# Fitting a nanobody to a surface of loops and strands

A site that mixes nonpolar side chains with exposed backbone poses two chemical problems: a binder must cover the oily groups closely, and it must find partners for any polar groups it takes out of water. The UPF0235 protein F2940_03195, from an Actinomycetota bacterium, presented such a site to a 121-residue nanobody. All structures and outcomes described here were computed, and none was measured.

Target sequence: MNDPHLWWEGTATGMNLFVRVVPGAKKSEIAAITAEYVRIRLHAQAVEGQANAELLRFIAQWCNVRKSAVSLVNGEHARLKKVAIDGLYCPPDTTMF

Starting nanobody: QVQLVESGGGLVQAGGSLRLSCAASGFTSSSNIMYWYRQAPGKEREWVAAITSDGGTIRYADSVKGRFTISRDNAKNTVYLQMNSLKPEDTAVYYCNVVEFRDGVLIKGYWGQGTQVTVSA

In silico complex, binder last:
């Protein structure tokens, strides 16, 4: 039914990142990277608009791109979000995790 | 520590084929994803293909679908990229990248030094 995915994939204009969010954290941080998604703790209330805004801000910071390059493509699956990053064709250096 | 050695690059005419290999050693986990990336002069590094250690997930960039095939031989810890119907636009240094997982969580990633592929018109 669902297509399997990896925690990120390339696109014609950049990449997509697959994310699960945990709101209400004391700071925004990458909690783990699994084969299928990045788990991100967010310094934001568990209110979807606030959490989504902080998610995009945090990803832009983590990837060192402008905030305007980061957008939420698909968020109707509350556990799993798809985030597009334009102009970035692979994730940040994973040798540092 | 993981070491990755790419091989199989070279010069080929458009329409030809090459097979790249990435031999890996030093894994501390049996769970990993192996990737091919490429970088043309003056361009950003871009993802080409990925395969999980169990072979259950294989993914390709749109620009190579139908022409490239990724596979792996787990007994040899080697991933392959069969590249058919090559175009001058495929000219790049091709890099192998691997990320290891333990208990479902990424622990470390590694890059190879790359192998040159040049496709002449």
């Amino acid at each position: 039914m669902n297509d399997p995915h990896l925690w990120w994939e390339g696109t014609a204009t950049g990449m997509n990142l697959f994310v699960r969010v945990v709101p209400g954290a004391k700071k925004s941080e990458i909690a783990a990277i699994t084969a299928e998604y990045v788990r991100i703790r967010l310094h934001a209330q568990a209110v979807e608009g606030q959490a989504n805004a902080e998610l995009l801000r945090f990803i832009a910071q983590w990837c060192n791109v402008r905030k305007s390059a980061v957008s939420l493509v698909n968020g109707e699956h509350a556990r799993l979000k798809k985030v597009a990053i334009d102009g970035l064709y692979c994730p940040p250096d994973t040798t540092m995790f | 520590q993981v070491q990755l050695v790419e091989s199989g690059g070279g010069l080929v005419q458009a329409g030809g084929s090459l097979r790249l290999s990435c031999a890996a050693s030093g894994f501390t986990s049996s769970s990993n994803i192996m990737y091919w990336y490429r970088q043309a002069p003056g361009k950003e590094r871009e993802w080409v293909a990925a395969i999980t250690s169990d072979g259950g997930t294989i993914r390709y960039a749109d620009s190579v679908k139908g022409r490239f095939t990724i596979s792996r031989d787990n007994a040899k810890n080697t991933v392959y990229l069969q590249m058919n119907s090559l175009k001058p636009e495929d000219t790049a240094v091709y890099y192998c990248n691997v990320v290891e997982f333990r208990d479902g969580v990424l622990i470390k990633g590694y890059w190879g030094q790359g192998t040159q592929v040049t496709v002449s018109a």

Residues are numbered sequentially along each chain, without an antibody numbering scheme. Target residues are labelled as such, and all others belong to the nanobody.

In the starting model, Tyr35, Tyr37 and Trp47 gathered around target Trp8, while Ile33, Thr57 and Arg59 met target Leu6. In the third binding loop, CDR3, Phe101 covered target Thr34 and Ala35, and Leu106 made a backbone hydrogen bond with target Ile33. Each variant was built from, and compared with, the best design at that point, called the working design.

## 1. Tyr35His and Val105Thr

The variant carrying Tyr35His and Val105Thr underperformed in silico. Tyr35, in CDR1, had hydrogen-bonded to target Trp7 and lain against target Trp8, while Val105, in CDR3, had grazed target Ala32 and Ile33. Both replacements were more polar, which may have suited these nonpolar neighbours poorly, but the variant could not be placed reliably on the target.

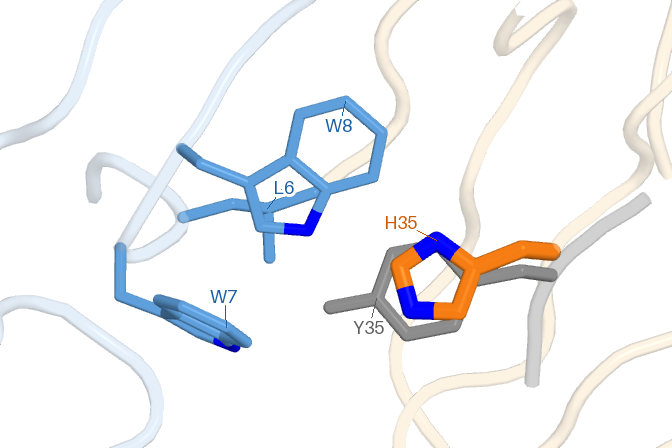
Tyr35His near target Leu6, Trp7 and Trp8, with the old side chain in gray, the new one in orange and target residues in blue. These views use one predicted model apiece and draw its polar contacts as dashes; the discussion ignores those that don't recur across predictions.

## 2. Thr57Ala and Val99Leu

With Thr57Ala and Val99Leu, predicted affinity rose. In CDR2, alanine kept threonine's contact with target Leu6 without needing a hydroxyl. In CDR3, Val99 had only brushed target Thr94, whereas the longer leucine reached target Trp7. Covering that indole ring was a plausible source of the gain, although the mutations were not separated. Both entered the working design.

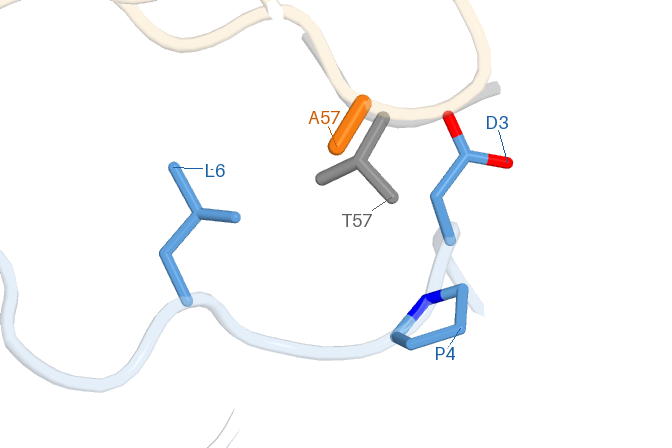
Thr57Ala beside target Asp3, Pro4 and Leu6.

## 3. Ala57Pro and Phe101Leu

Combining Ala57Pro with Phe101Leu had a strongly negative predicted effect. Proline retained the contact with target Leu6 and added target Pro4. Leu101, however, only skimmed target Ile33 and Ala35, where phenylalanine had rested on target Thr34 and Ala35. Proline may have strained CDR2 despite its added contact, but the pair left the cause unresolved.

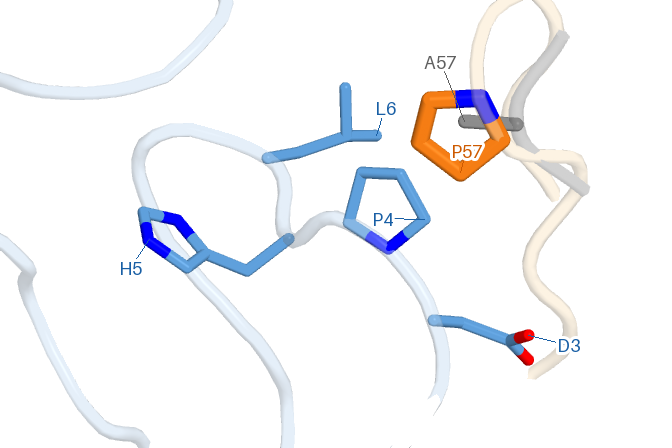
Ala57Pro with target residues Asp3 to Leu6.

## 4. Tyr110Gly

Tyr110Gly lowered predicted affinity. This CDR3 tyrosine had made only glancing contact with target Thr95, and glycine made no lasting contact, although Asp62 gained a hydrogen bond to the backbone of target Ala12. These changes explained little; the ring may have helped support the loop.

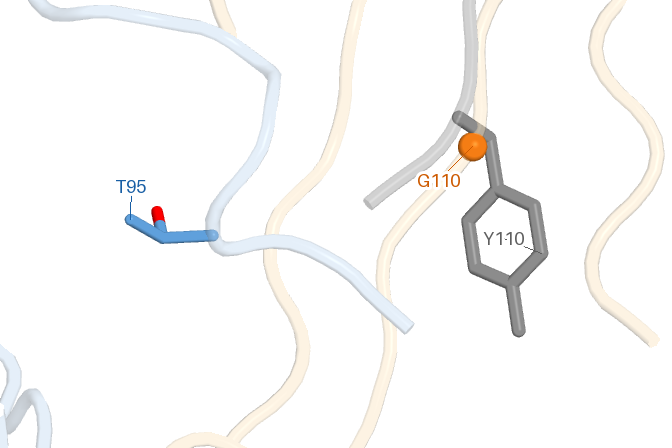
Tyr110Gly near target Thr95.

## 5. Tyr35Ile

The single mutation Tyr35Ile outperformed the working design in silico and was retained. Isoleucine stayed against target Trp8 but gave up the hydrogen bond to target Trp7, and Leu99 also lost touch with that residue. In exchange, the framework engaged more fully: Tyr37 met target Pro91, Glu46 met target Tyr89, and Trp47 formed a backbone hydrogen bond with the same tyrosine. The compact side chain apparently let the framework settle closer, which seemed to outweigh the lost bond.

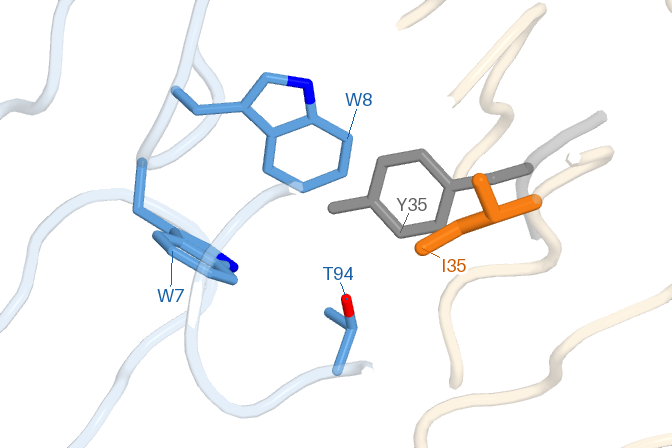
Tyr35Ile among target Trp7, Trp8 and Thr94.

## 6. Gly104Asn and Val105Phe

Predicted affinity fell sharply with Gly104Asn and Val105Phe. Gly104 had lightly touched target Ile33 to Ala35, and asparagine now hydrogen-bonded to target Glu36. Phe105 kept valine's contact with target Ala32 and added target Thr34. These additions did not account for the decline. Glycine permits backbone angles that other residues resist, so loop strain was one possibility.

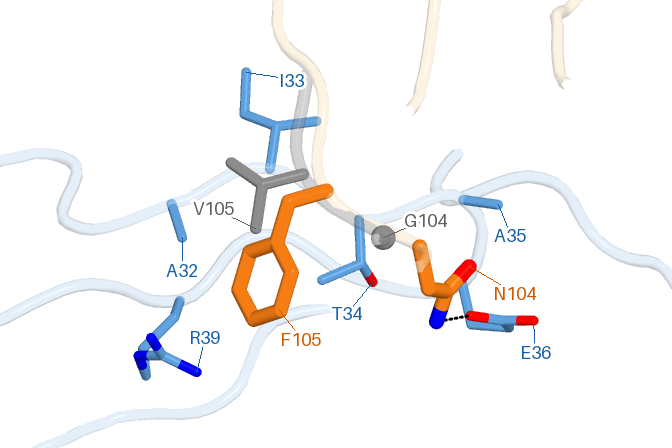
Gly104Asn and Val105Phe beside target Ala32 to Glu36 and Arg39.

## 7. Gly104Leu and Leu106Asn

Gly104Leu together with Leu106Asn underperformed badly in silico, and no dependable binding arrangement emerged. Leu106 had held target Ile33 through both side-chain contact and a backbone hydrogen bond. Asparagine offered a polar amide to this hydrocarbon partner, while leucine added bulk at position 104. Either could have unsettled CDR3.

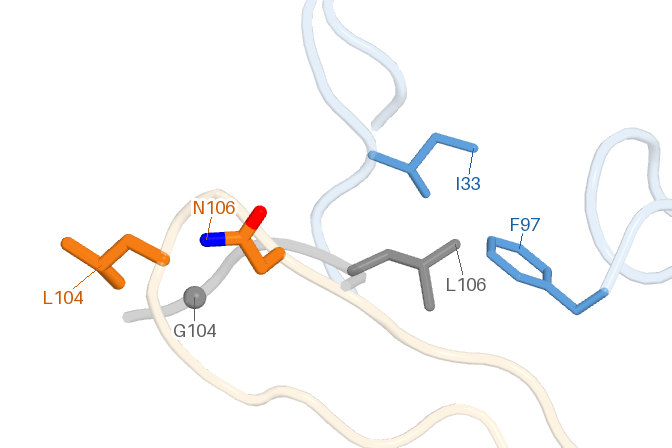
Leu106Asn and Gly104Leu, overlaid on the earlier design's pose, with target Ile33 and Phe97.

## 8. Ala57Thr and Lys108Pro

The predicted effect of Ala57Thr and Lys108Pro was strongly negative, and the variant's position on the target was uncertain. Ala57 had by now been lying against target Pro4, while Lys108 had no consistent partner. Because the starting design had accommodated Thr57, suspicion fell more on proline, which removes a backbone NH and could have distorted CDR3.

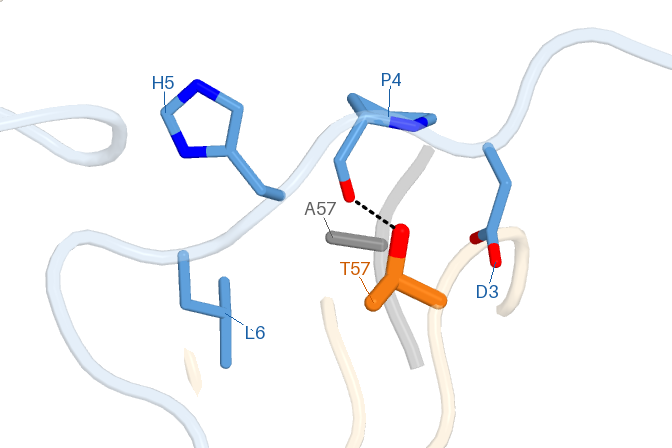
Ala57Thr near target Asp3, Pro4, His5 and Leu6.

## 9. Arg59Lys and Leu106Lys

Introducing Arg59Lys and Leu106Lys caused a large fall in predicted affinity. In CDR2, Lys59 preserved arginine's hydrogen bond to the target Pro4 backbone and its contact with target Leu6, but lost the salt bridge to target Asp3. Lys106 kept its links to target Ile33 and also contacted target Thr94, hydrogen-bonding to its backbone. Trp47 lost side-chain contact with target Tyr89. A charge beside target Ile33 may have cost more than the new bond repaid.

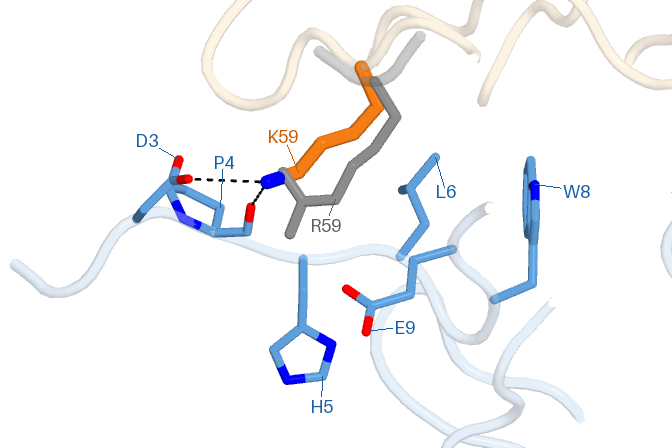
Arg59Lys with target Asp3 to Leu6, Trp8 and Glu9.

## 10. Arg59Lys and Leu106Ala

Paired with Leu106Ala, Arg59Lys again gave a variant that greatly underperformed in silico. Lysine this time kept both the salt bridge and the hydrogen bond, while shifting from target Leu6 to His5. Ala106 retained its links to target Ile33 and touched target Phe97, and Trp47 again lost its packing with target Tyr89. With the polar bonds intact, the smaller nonpolar surface at position 106 was a reasonable suspect, though Lys59 could not be excluded.

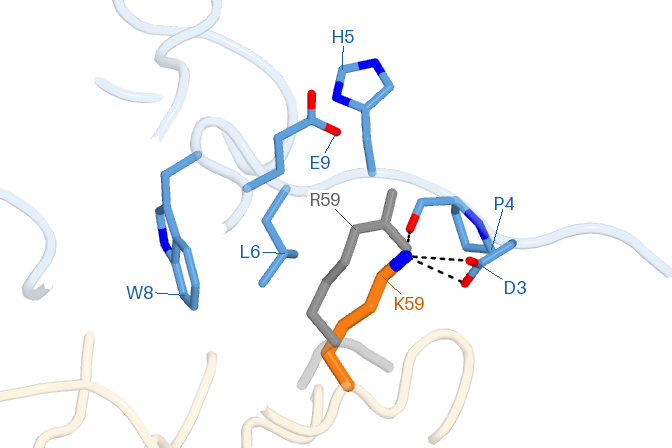
Arg59Lys beside target Asp3, Pro4, His5, Leu6, Trp8 and Glu9.

## 11. Gly56Ser and Ala57Ile

Gly56Ser and Ala57Ile had a positive predicted effect, and both were carried forward. Gly56 had grazed target Pro4, whereas serine found no stable partner. Ile57 extended alanine's contact with target Pro4 across His5 and Leu6. Elsewhere, Leu99 regained target Trp7 and Arg59 released target Leu6. Broader nonpolar coverage of the target's N-terminal loop was the likeliest explanation, although isoleucine was not tested alone.

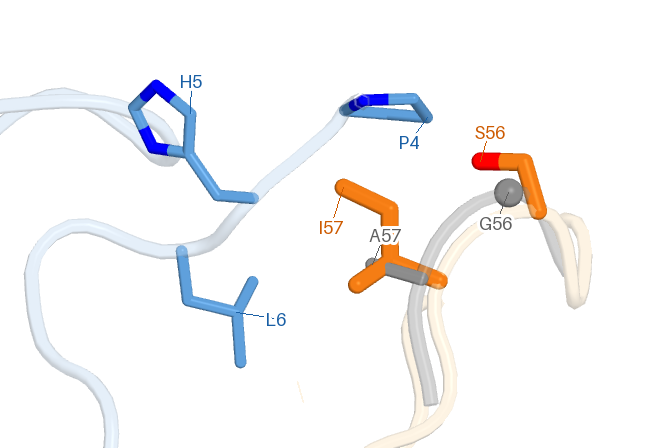
Ala57Ile and Gly56Ser near target Pro4, His5 and Leu6.

## 12. Ile57Tyr and Gly104Leu

Predicted affinity dropped steeply with Ile57Tyr and Gly104Leu, and the modelled complex was unreliable. Tyrosine replaced a branched side chain spanning target Pro4 to Leu6 with a long, rigid ring. Leucine again displaced the glycine beside target Ile33 to Ala35. Crowding at either site was conceivable.

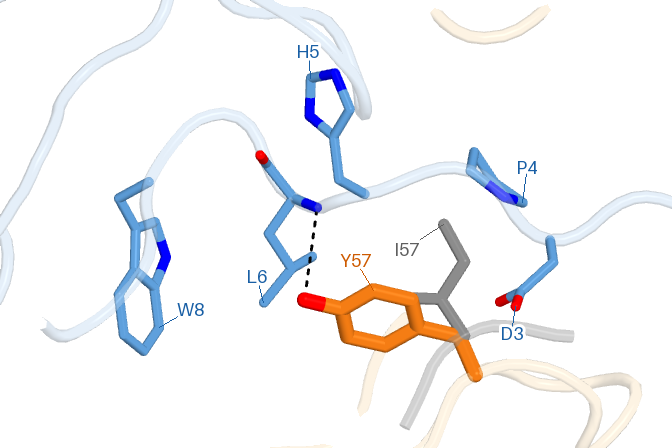
Ile57Tyr with target Asp3 to Leu6 and Trp8.

## 13. Thr52Glu and Leu99Phe

The Thr52Glu and Leu99Phe variant underperformed by a wide margin in silico, with no well-defined placement. Thr52, in CDR2, had lain at the edge of target Leu6, an unpromising neighbour for a carboxylate. Leu99 had fitted against target Trp7, where a phenyl ring may have been too bulky. Neither explanation could be checked.

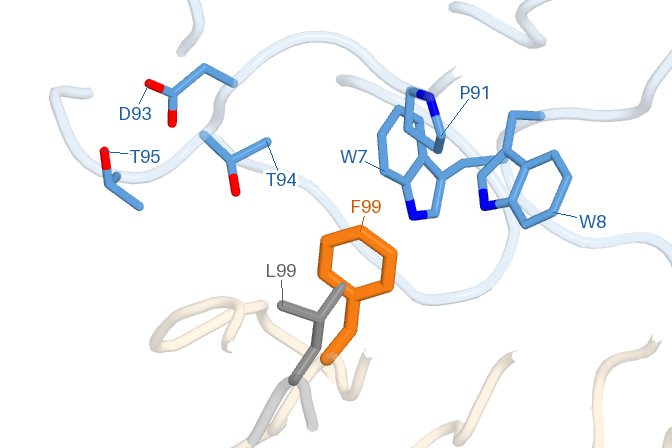
Leu99Phe among target Trp7, Trp8, Pro91 and Asp93 to Thr95.

## 14. Arg59Thr and Phe101Ser

Arg59Thr with Phe101Ser left predicted affinity essentially unchanged, and neither was adopted. Thr59 traded the hydrogen bond to target Pro4 for contact with target Leu6, and Ser101 left target Thr34 and Ala35. Nanobody Ile33 gained target Leu6, Leu106 exchanged target Asp93 and Thr95 for Trp7, and Asp62 lost its bond to target Ala12.

Both large side chains were therefore dispensable in this combination, perhaps because the new contacts compensated. Loss of the Phe101 ring alone thus seemed an unlikely explanation for variant 3.

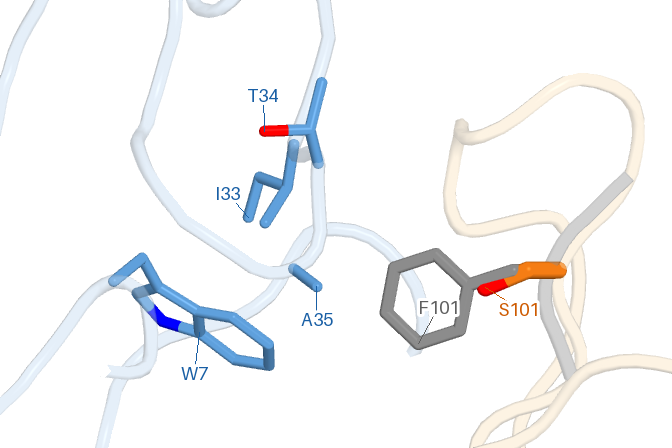
Phe101Ser near target Trp7, Ile33, Thr34 and Ala35.

## 15. Ile35Leu and Leu99Lys

For Ile35Leu and Leu99Lys, the predicted effect was large and negative. Leu35 still met target Trp8, but Lys99 retained little of leucine's contact with target Trp7. The nanobody shifted, breaking contacts from Trp47, Asp62 and Leu106 to target Tyr89, Ala12 and Asp93, respectively. Charge in this nonpolar region was a likely burden, though altered branching at position 35 may have contributed.

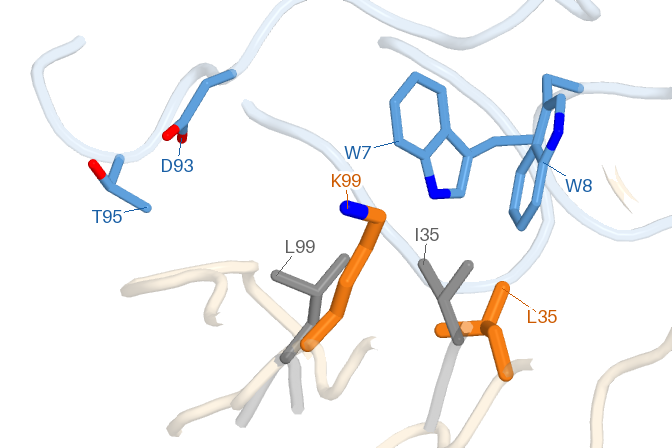
Leu99Lys and Ile35Leu with target Trp7, Trp8, Asp93 and Thr95.

## 16. Lys108Arg

Lys108Arg performed about as well as the working design in silico and was not kept. Both side chains carried a positive charge and only brushed target Thr95, consistent with a peripheral position where the form of the charged group mattered little.

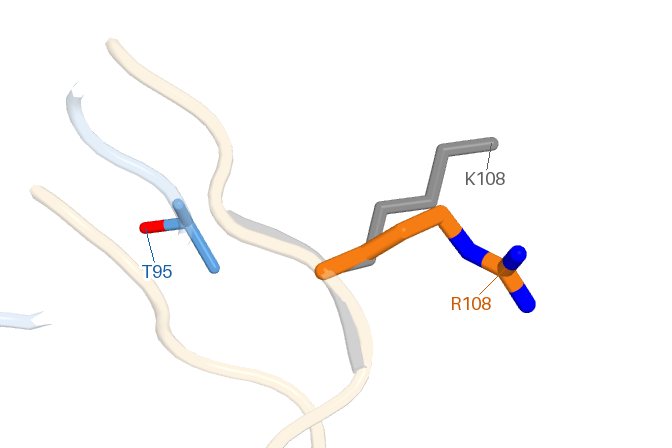
Lys108Arg beside target Thr95.

## 17. Leu106Asn

On its own, Leu106Asn sharply reduced predicted affinity. Leucine had bridged target Ile33, Asp93 and Thr95, whereas asparagine merely skirted target Thr94 and Thr95, and the backbone bond to target Ile33 disappeared. The nanobody moved: new contacts formed through its Ile33, Glu44 and Ile57, but others were lost, including those of Tyr37 with target Pro91 and Glu46 with target Tyr89. Asparagine is close to leucine in size, suggesting that nonpolar character helped hold this anchor in place.

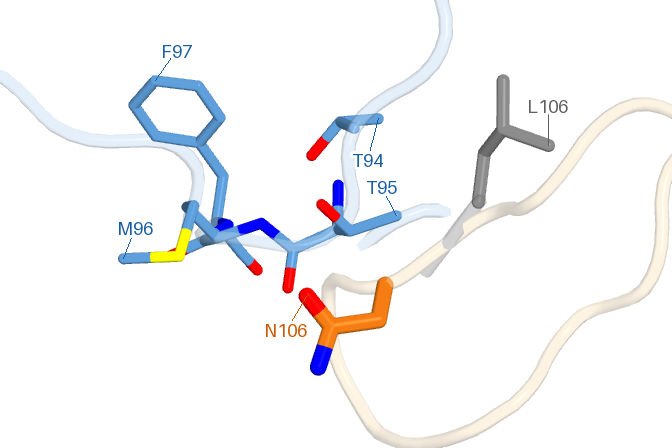
Leu106Asn, with the old nanobody overlaid on the new pose, near target Thr94 to Phe97.

## 18. Ala50Tyr and Val105Trp

Ala50Tyr and Val105Trp together underperformed severely in silico and yielded no trustworthy complex. Ala50, in CDR2, had sat against target Trp8, and Val105 against target Ala32. Large aromatic rings probably overfilled one or both spaces.

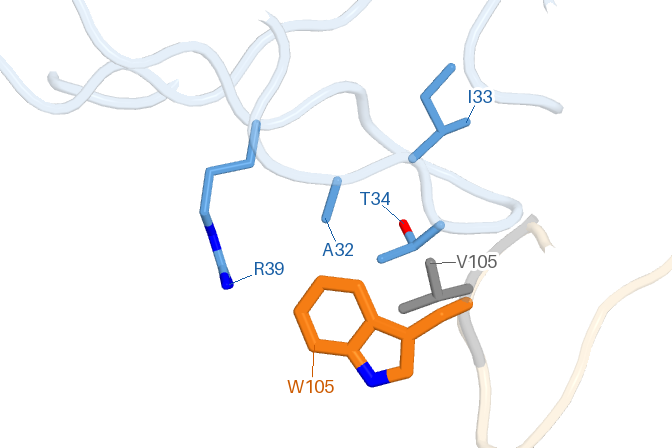
Val105Trp near target Ala32, Ile33, Thr34 and Arg39.

## What the predictions favored

Variant 11 was the best design overall. It carried Tyr35Ile, Gly56Ser, Thr57Ile and Val99Leu, far outperformed the starting nanobody in silico, and had a confidently modelled interface.

Final nanobody: QVQLVESGGGLVQAGGSLRLSCAASGFTSSSNIMIWYRQAPGKEREWVAAITSDGSIIRYADSVKGRFTISRDNAKNTVYLQMNSLKPEDTAVYYCNVLEFRDGVLIKGYWGQGTQVTVSA

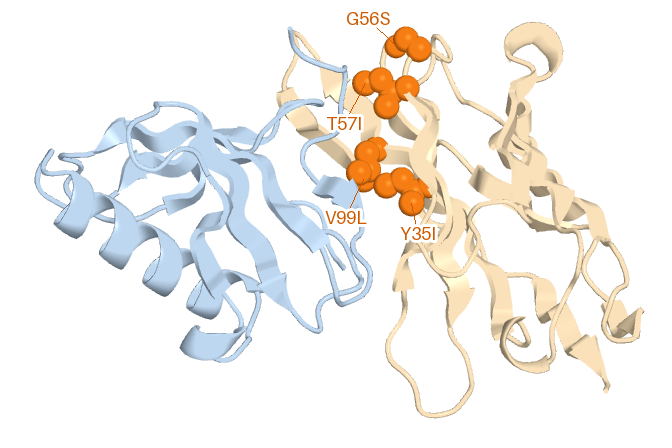
The final complex, with the target in pale blue, the nanobody in pale orange and side chains that differ from the start as orange spheres.

The predictions favored moderate-sized aliphatic side chains against the target's nonpolar patches. Single mutations gave the clearest support for Ile35 at target Trp8 and Leu106 at target Ile33. Paired mutations supported Ile57 along target Pro4 to Leu6 and Leu99 against target Trp7. Tyr37, Glu46 and Trp47 together covered target Tyr89 to Pro91, while backbone hydrogen bonds from Trp47 and Leu106 secured the interface. Arg59 and Phe101 could be replaced together, whereas Tyr110 was worth keeping despite its slight contact.

The models disfavored asparagine at position 106 and, less conclusively, charge at 52, 99 or 106, aromatic bulk at 50, 57, 99 or 105, proline at 57 or 108, and replacement of Gly104. Added hydrogen bonds did not ensure higher predicted affinity; close nonpolar fit with undisturbed backbone pairing was the better guide.